Fitting an antibody Fv to the surface of an SNase-like nuclease

The surface covered by the binder in this study was a patch of loops and neighbouring strands, with a mixture of charged and aromatic side chains, on a nuclease (SNase-like) protein from Phyllobacteriaceae. The binder was an antibody Fv, the paired variable domains of a heavy chain and a light chain. Nothing was measured: every structure was computed, and every outcome was inferred from those models.

Target sequence: MPICGSGQRVNCVVDGDTIWINREKFRLEGFNAPEMNGSCDRERRLAVQARDELRRALNGHRFTIERNGQDRYGRTLATIRVEGRDVGQGLIRKGLAHEWRGFKENWC

Starting design: VH: QVQLQQSGPELVKPGVSVKISCKASGYTSTREVTYWVKQRPGQGLEWIGWIVPGNGQTKYNEKFKGKATLTADTSSSTASMQLSSLTSEDSAVYFCARVGKYGIYYWGQGTSVTVSS VL: DIVLTQSPASLAVSLGQRATISCRASESIDGYYSFPLNWYQQKPGQPPKLLIYRNKKLQSGIPARFSGSGSRTDFTLTINPVEADDVATYYCQQSYDGRLTFGSGTKLEIK

Backbone model:
Amino acid sequence: MPICGSGQRVNCVVDGDTIWINREKFRLEGFNAPEMNGSCDRERRLAVQARDELRRALNGHRFTIERNGQDRYGRTLATIRVEGRDVGQGLIRKGLAHEWRGFKENWC
Amino acid sequence: QVQLQQSGPELVKPGVSVKISCKASGYTSTREVTYWVKQRPGQGLEWIGWIVPGNGQTKYNEKFKGKATLTADTSSSTASMQLSSLTSEDSAVYFCARVGKYGIYYWGQGTSVTVSS
Amino acid sequence: DIVLTQSPASLAVSLGQRATISCRASESIDGYYSFPLNWYQQKPGQPPKLLIYRNKKLQSGIPARFSGSGSRTDFTLTINPVEADDVATYYCQQSYDGRLTFGSGTKLEIK
């Protein structure tokens, strides 16, 4: 699964919490990743690392998708598990995401 | 598992300030958010605020702005709350808590503050 | 802020019977910035104890006679059957945009 480009999106990773699978856009829930367009250099660097780590965690592995409805932007809210483990928890353990507590923690 | 140990009970006169500490032990993280909750005798639970220890980000219930000040020291895994200008309305048990993925699931033992004239 | 209204304020139930506690949110709890509803039990001199999280999921170590149900604005904690150890005050809780809100509490007594 590649990083998403500017063309049609079928199977690709957008950032640390957003992916496309079979032309369906997923927002991974339960955690908050740094933004690719974040306000400081540290956040922007971590955002790239989170994206790349998400891609690495999914590529070459079987994963399951637990769908939990849609957000107001039409993205499917989901939890993705690799070998039964929530991939978002992996990002959190590596310092590449924060547990989602209903608010965004500062990266700067 | 994380354990939260709060400082001991306080018996104080009106008008002074007190500082309550909450120390985490066991598996520790510099990024865990600490919540503070007030409970007066026979009353419900009231959220005061929270603090992110790594970056100092805070949020307060408007009711407690000017009353409570939250701080954290990541080197000692300790969060603290200072209560200022104490009155009888501030007599309560104060809890610190850590919020996990599913909600608040570990709490300190509580610190009793009694304001008496 | 989202207000959680609990009812009843107190409840007396015979041993072996069913207790039902209601929690109503002033706004739907299903948005991006909302956490799902939790239920806590609190006995005098103790901190609150998590019973139910995400509206209906039973916390590890909590007896199956506790259950949660409901969605959006209307939520229920059910204790069936009620046992003597269940004498306590029960609170619902949620958060929105980092702001925590607790219900006013329901005292359960054995009659």

Residues were numbered sequentially along each chain, without an antibody numbering scheme. Each trial made one or more substitutions in the complementarity-determining regions (CDRs) of the current lead, the best design up to that point, and was compared with it. The starting design could not be placed on the target with confidence.

Trial 1 made light-chain p.Gly98Arg in CDR-L3, and the variant ranked worse than the starting design. A long, positively charged side chain replaced the smallest residue, but neither design had a reliable pose, so contacts could not explain the result. The starting design remained the current lead.

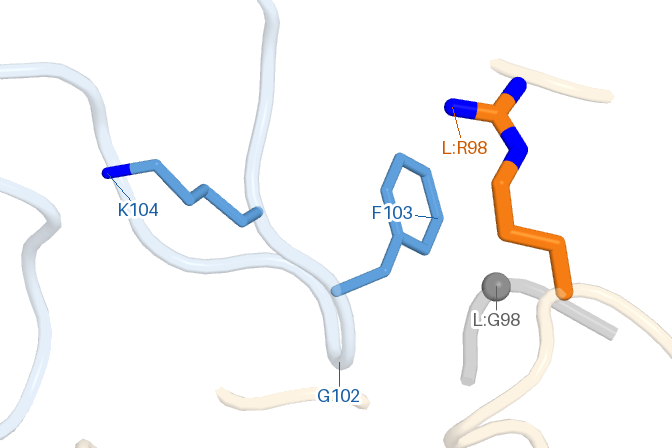
Light-chain p.Gly98Arg, with the old residue in gray, the new side chain in orange, and target Gly102, Phe103 and Lys104 in blue. In every panel, a dashed line is a polar contact in that particular model; the text goes by what most predictions agree on, which may be fewer bonds.

Trial 2 combined light-chain p.Asp30Leu in CDR-L1, p.Lys57Arg in CDR-L2 and p.Ser95Thr in CDR-L3, and it ranked better. A credible pose now emerged. Light-chain Arg57 formed salt bridges with target Glu29 and Glu66, light-chain Thr95 rested against target Gly102, and light-chain Leu30 grazed target Gln70, Asp71 and Arg72. The broad guanidinium group of arginine may have suited the neighbouring carboxylates, although no substitution could be credited alone. All three were carried forward.

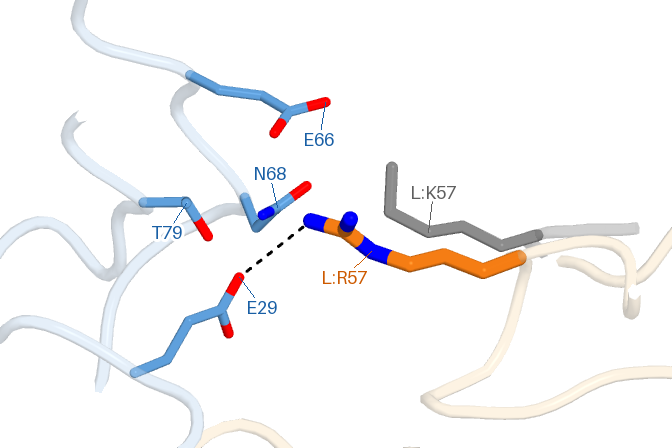
Light-chain p.Lys57Arg near target Glu29, Glu66, Asn68 and Thr79, with the old binder laid onto the new pose.

Trial 3 introduced light-chain p.Tyr32Phe and p.Phe35Ile in CDR-L1, with light-chain p.Arg57Leu, and was inferior by the score. In the current lead, light-chain Tyr32 brushed target Trp100, while light-chain Phe35 lay against target Trp100 and Arg101. The variant had no dependable pose and was dropped. Leucine could not have kept the salt bridges of light-chain Arg57, which was one plausible cause among the three changes.

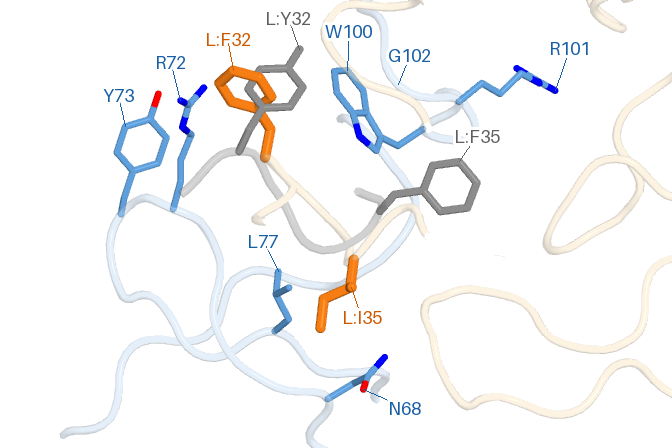
Light-chain p.Tyr32Phe and p.Phe35Ile, with target residues including Arg72, Tyr73, Trp100 and Arg101.

In trial 4, heavy-chain p.Arg31Lys in CDR-H1 and p.Val99Gly in CDR-H3 accompanied light-chain p.Tyr32Phe. The variant was expected to be a weaker binder and was set aside. Heavy-chain Arg31 had hydrogen-bonded to target His98, and heavy-chain Val99 had packed against target Arg101. Glycine offered no side chain for that packing, but the new placement was too uncertain to show what mattered.

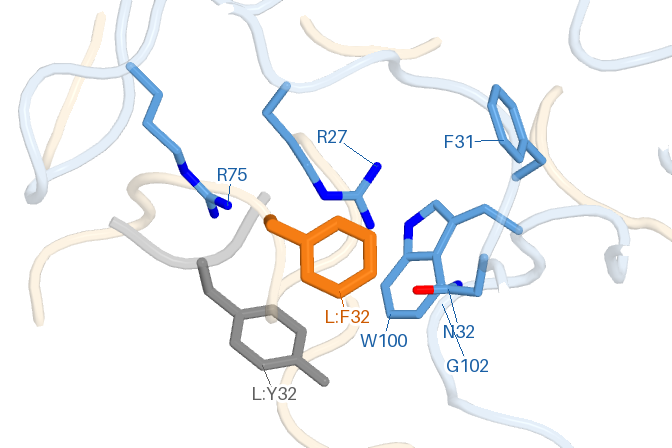
Light-chain p.Tyr32Phe near target Arg27, Asn32, Arg75 and Trp100, with the variant laid onto the earlier design's pose.

Trial 5 joined heavy-chain p.Tyr35Phe in CDR-H1 and p.Asn55Arg in CDR-H2 with light-chain p.Ser34Tyr in CDR-L1. It ranked worse, leaving the current lead unchanged. Heavy-chain Tyr35 had hydrogen-bonded to the backbone of target Arg101, and phenylalanine lacked the hydroxyl needed to do so. Heavy-chain Asn55 had only skimmed target Asn106, and light-chain Ser34 had no consistent partner. Without a trustworthy new pose, the lost hydroxyl could not be weighed against the added bulk.

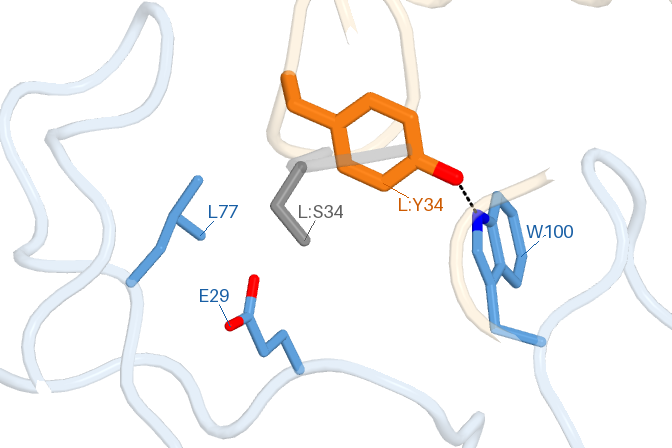
Light-chain p.Ser34Tyr beside target Glu29, Leu77 and Trp100.

Trial 6 tested light-chain p.Tyr33Phe in CDR-L1, which was inferior by the score and was not kept. The tyrosine had lain against target Arg27 and Trp100, whereas the variant could not be positioned reliably. Since the ring was preserved, the result suggested a role for the hydroxyl, although the contacts did not reveal one.

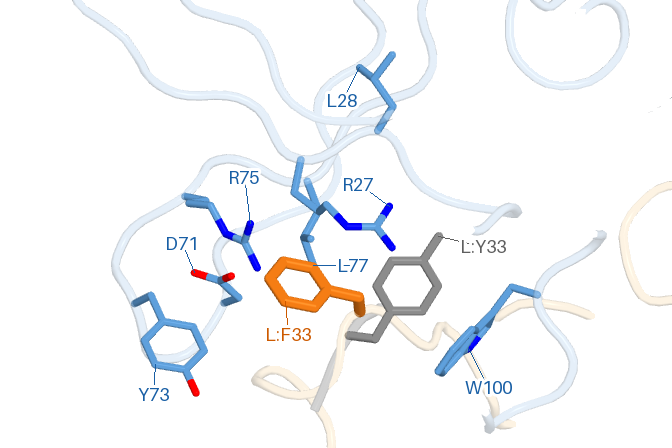
Light-chain p.Tyr33Phe among target residues including Arg27, Tyr73, Arg75 and Trp100.

Trial 7 made heavy-chain p.Gln57Arg in CDR-H2, together with p.Val99Phe and p.Lys101Asn in CDR-H3. It ranked far better and became the current lead. Heavy-chain Arg57 kept the glutamine's hydrogen bond to the backbone of target Lys104 but gave up its contacts with target Asn106. Heavy-chain Phe99 covered target Glu99 as well as Arg101, and heavy-chain Asn101 settled against target Gln89, which the lysine had scarcely reached.

Elsewhere, heavy-chain Arg31 gained packing with target His98, a salt bridge to target Glu99 and a backbone hydrogen bond to target Arg101. Light-chain Phe35, Arg57 and Thr95 lost interactions with target Trp100, Glu66 and Gly102, respectively. A closer heavy-chain fit probably outweighed those losses, but the gain belonged to the substitutions as a group.

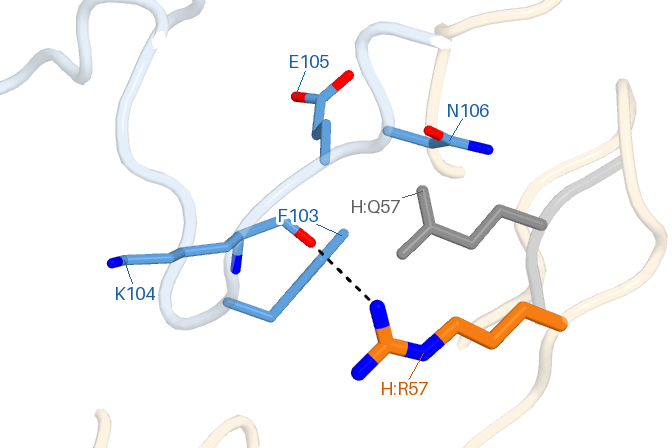
Heavy-chain p.Gln57Arg alongside target Phe103, Lys104, Glu105 and Asn106.

Trial 8 combined heavy-chain p.Arg31Leu with light-chain p.Tyr32Phe and p.Gly98Val, and a far weaker binder was expected. In the current lead, heavy-chain Arg31 paired with target Glu99 and Glu105, light-chain Tyr32 nestled against target Arg72, Tyr73 and Trp100, and light-chain Gly98 shared a backbone-to-backbone hydrogen bond with target Gly102. The variant lacked a convincing pose and was discarded. Lost charge pairing or crowding at the glycine site could each have contributed.

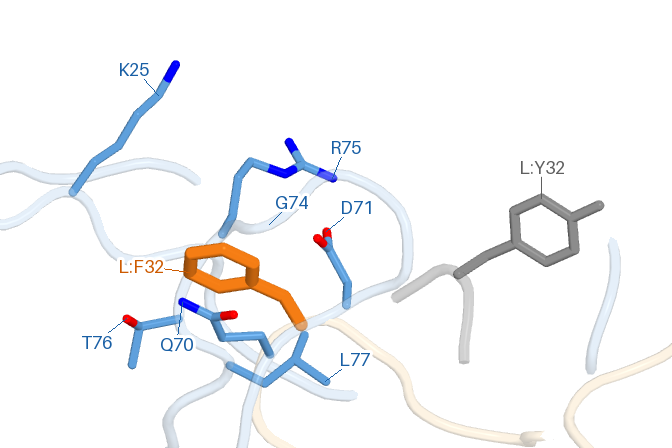
Light-chain p.Tyr32Phe near target Gln70, Asp71, Arg75 and Leu77, with the variant laid onto the earlier design's pose.

Heavy-chain p.Trp50Leu in CDR-H2, the sole substitution of trial 9, ranked far worse. The tryptophan had packed against target Phe103, and with leucine the binder's placement became uncertain. A small branched side chain presumably could not replace the broad indole face against that ring. Tryptophan was retained.

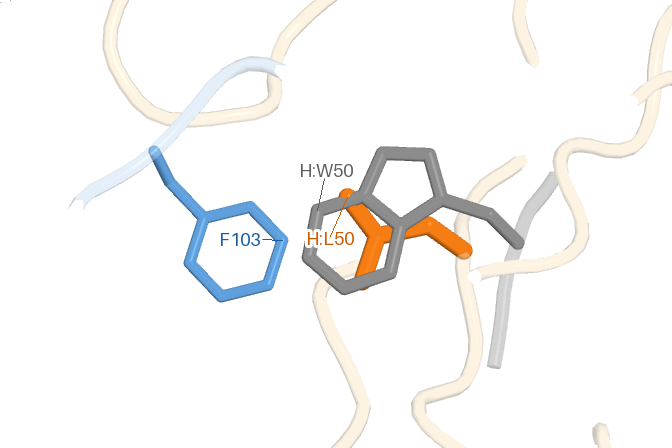
Heavy-chain p.Trp50Leu next to target Phe103.

Trial 10 brought together heavy-chain p.Tyr35Glu and p.Asn101Ser with light-chain p.Tyr32Gln. By the score it was far inferior, and it was not pursued. Heavy-chain Tyr35 had by then only a glancing contact with target Arg101, but heavy-chain Asn101 had leaned on target Gln89, and light-chain Tyr32 on target Arg72, Tyr73 and Trp100. Smaller side chains may have eroded this packing, though no reliable pose was available to confirm it.

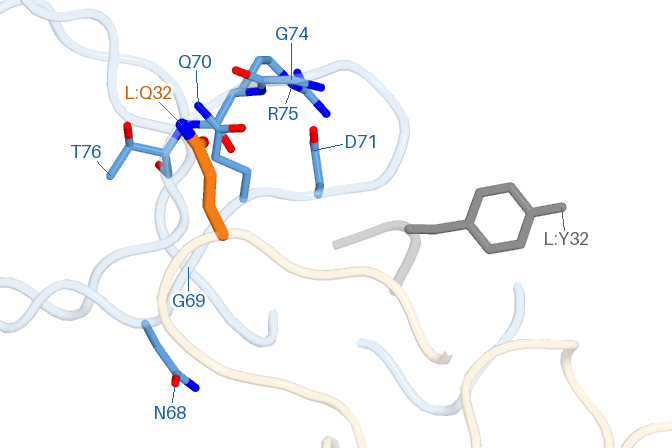
Light-chain p.Tyr32Gln near target Asn68, Gln70, Asp71 and Arg75, with the variant laid onto the earlier design's pose.

Trial 11 made light-chain p.Thr95Asn, and the variant was expected to be a far stronger binder. Threonine had been only in marginal contact with target Arg101 and Gly102, whereas asparagine hydrogen-bonded to the Arg101 backbone. Its amide, reaching farther than a threonine hydroxyl, apparently suited the gap. The interface also shifted: light-chain Arg57 gained salt bridges with target Glu29 and Glu66 and packing with target Asn68. Meanwhile, heavy-chain Glu32 lost a salt bridge to target Arg101, and light-chain Ser34 and Phe35 lost contacts with target Glu29. This variant became the current lead.

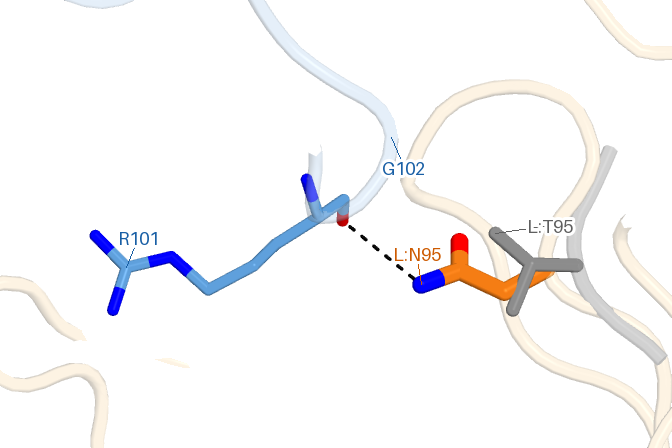
Light-chain p.Thr95Asn beside target Arg101 and Gly102.

In trial 12, light-chain p.Tyr33Asp ranked far worse. Aspartate kept the packing against target Arg27 and Trp100 and the backbone hydrogen bond with target Gly30, and it even added a salt bridge to target Arg27 and a hydrogen bond to target Asn32. However, the tyrosine's contact with target Lys104 disappeared. The new polar interactions may not have repaid the loss of the ring and the cost of stripping water from a carboxylate. Tyrosine stayed.

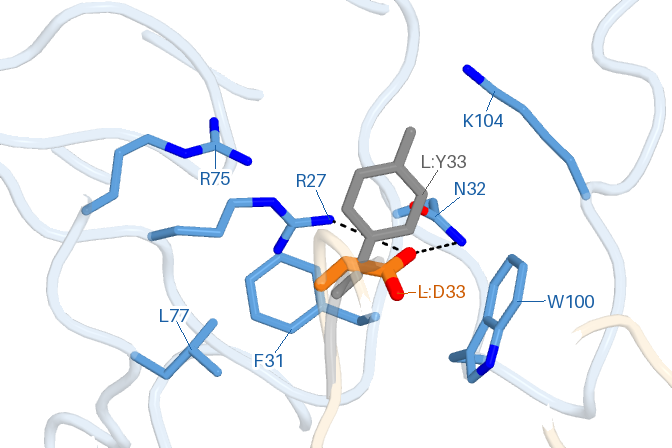
Light-chain p.Tyr33Asp among target residues including Arg27, Asn32, Trp100 and Lys104.

Trial 13 introduced light-chain p.Gly98Tyr, which proved far inferior by the score and was rejected. The ring packed against target Trp100, Gly102 and Phe103, but the glycine's backbone hydrogen bond with target Gly102 was gone. Despite some gains elsewhere, light-chain Asn95 also lost its bond to target Arg101, and light-chain Arg57 its salt bridge to target Glu29. As the earlier arginine and valine variants had also fared badly, a bulky side chain here probably obstructed the close approach of the backbones.

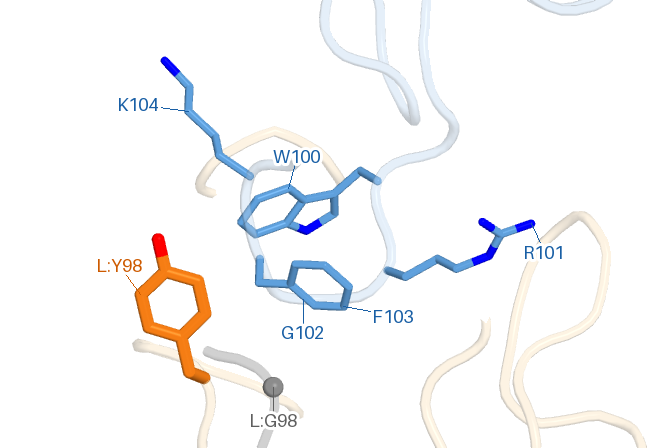
Light-chain p.Gly98Tyr against the target loop from Trp100 to Lys104.

Trial 14 combined heavy-chain p.Asn101Gln with light-chain p.Tyr33Thr and p.Ser34Arg. Much weaker binding was predicted, so the current lead stood. Heavy-chain Gln101 kept the existing contacts with target Gln89 and added a hydrogen bond. Light-chain Thr33, however, retained only target Trp100, losing Arg27, Gly30 and Lys104, while light-chain Arg34 remained as peripheral as the serine before it. Light-chain Tyr32 and Tyr96 also lost packing. Removal of the tyrosine was a likely cause, though this trial did not isolate it.

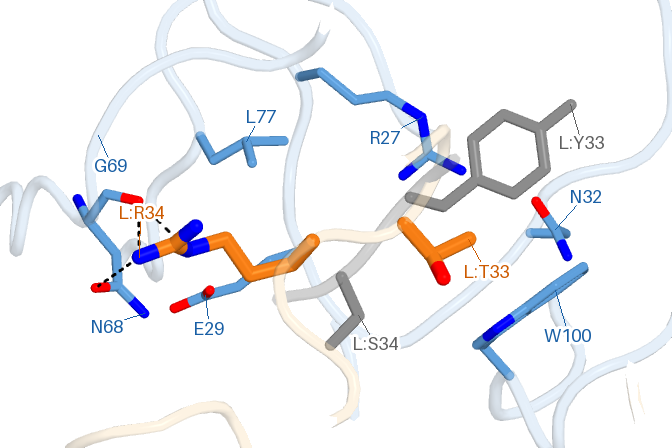
Light-chain p.Tyr33Thr and p.Ser34Arg, with target residues including Arg27, Glu29, Leu77 and Trp100.

Trial 15 made light-chain p.Arg54Lys in CDR-L2 and ranked far worse. Both residues packed against target Glu29 and made a backbone hydrogen bond to target Asn68, so the contacts did not explain the difference. Positive charge alone was apparently insufficient, and arginine was kept.

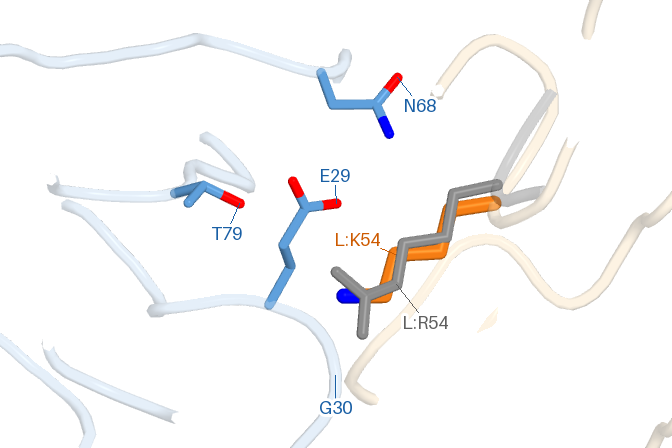
Light-chain p.Arg54Lys near target Glu29, Gly30, Asn68 and Thr79.

Trial 16 combined heavy-chain p.Arg31Ser with light-chain p.Tyr32Asp and p.Lys56Ser, the latter in CDR-L2. The result was far inferior by the score. Heavy-chain Ser31 kept only the backbone hydrogen bond to target Arg101, forfeiting target His98, Glu99 and Glu105. Light-chain Asp32 formed a salt bridge with target Arg72 but no longer packed against it or Tyr73. Light-chain Ser56 lost the lysine's hydrogen bond to the backbone of target Arg67 and hardly reached target Asn68. The shorter side chains seemed to thin the interface in several places, and none was adopted.

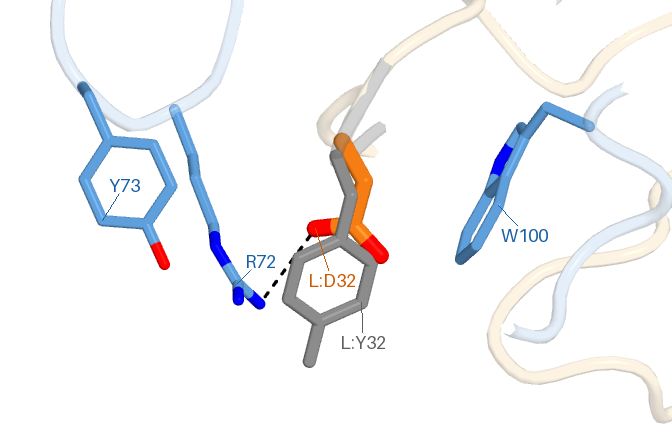
Light-chain p.Tyr32Asp beside target Arg72, Tyr73 and Trp100.

With heavy-chain p.Arg31Asn alone, the design in trial 17 was expected to be a weaker binder. Asparagine made no persistent contact with the target, whereas arginine had rested on target His98 and bridged to Glu99 and Glu105. Length and charge thus appeared useful here, despite the nearby like charge of target Arg101. The current lead was unchanged.

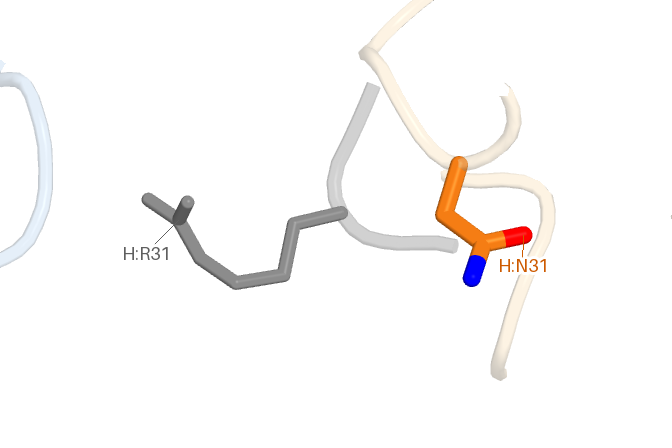
Heavy-chain p.Arg31Asn, with the old binder laid onto the new pose and no target residue close enough to be drawn.

Trial 18 tested light-chain p.Tyr32Asp by itself, and it ranked worse. Aspartate still lay against target Trp100 but lost target Arg72 and Tyr73, and the salt bridge seen in trial 16 did not appear. Light-chain Tyr96 also lost its packing with target Arg72. A broad ring probably spanned this site better than a short carboxylate, and tyrosine was retained.

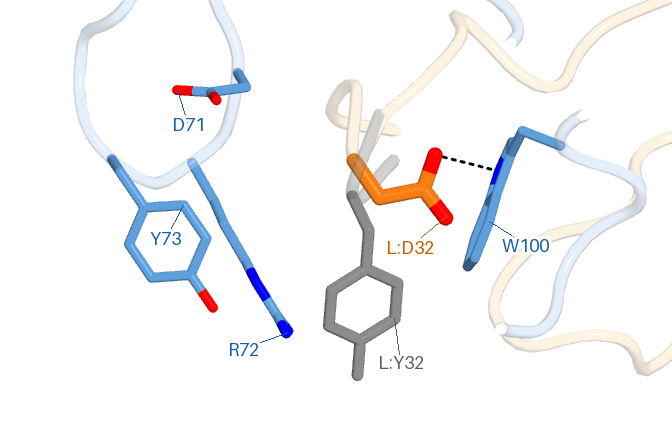
Light-chain p.Tyr32Asp with target Asp71, Arg72, Tyr73 and Trp100.

The best design overall was that of trial 11, which ranked far better than the start and had a confidently predicted interface. It carried heavy-chain p.Gln57Arg, p.Val99Phe and p.Lys101Asn, and light-chain p.Asp30Leu, p.Lys57Arg and p.Ser95Asn, the last reached by way of threonine.

Final design: VH: QVQLQQSGPELVKPGVSVKISCKASGYTSTREVTYWVKQRPGQGLEWIGWIVPGNGRTKYNEKFKGKATLTADTSSSTASMQLSSLTSEDSAVYFCARFGNYGIYYWGQGTSVTVSS VL: DIVLTQSPASLAVSLGQRATISCRASESILGYYSFPLNWYQQKPGQPPKLLIYRNKRLQSGIPARFSGSGSRTDFTLTINPVEADDVATYYCQQNYDGRLTFGSGTKLEIK

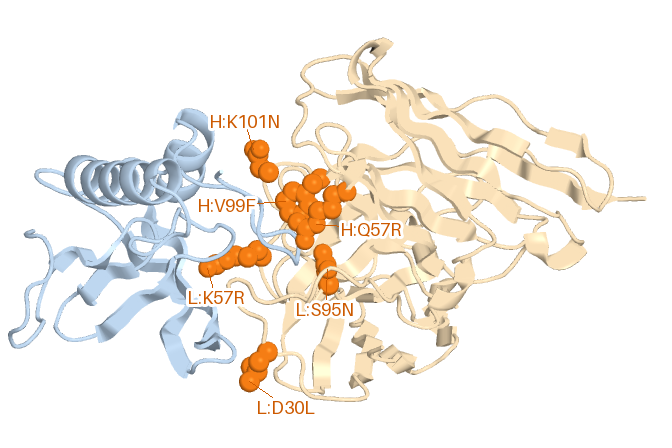
The whole final complex, with the target in pale blue, the binder in pale orange and the side chains that differ from the start as orange spheres.

Taken together, the predictions favored a close fit along the target loop from His98 to Glu105. Single substitutions supported a large aromatic residue at heavy-chain position 50 against target Phe103, arginine at heavy-chain position 31 near target Glu99 and Glu105, and light-chain Asn95 and Gly98 for hydrogen bonding to the loop's backbone. Heavy-chain Arg57, Phe99 and Asn101 were favored as a group, covering the same loop and target Gln89.

On the adjoining surface, the predictions favored tyrosines at light-chain positions 32 and 33, around target Trp100, Arg72 and Arg27. They also favored long basic side chains in CDR-L2, where light-chain Arg54, Lys56 and Arg57 faced target Glu29 and the strand from Glu66 to Asn68, although only position 54 was tested alone. The changes to avoid were shrinking the interfacial aromatic residues, shortening the basic side chains and adding bulk at light-chain position 98. Even conservative exchanges, phenylalanine at light-chain position 33 or lysine at light-chain position 54, were expected to weaken binding, and a new salt bridge did not make up for a lost ring.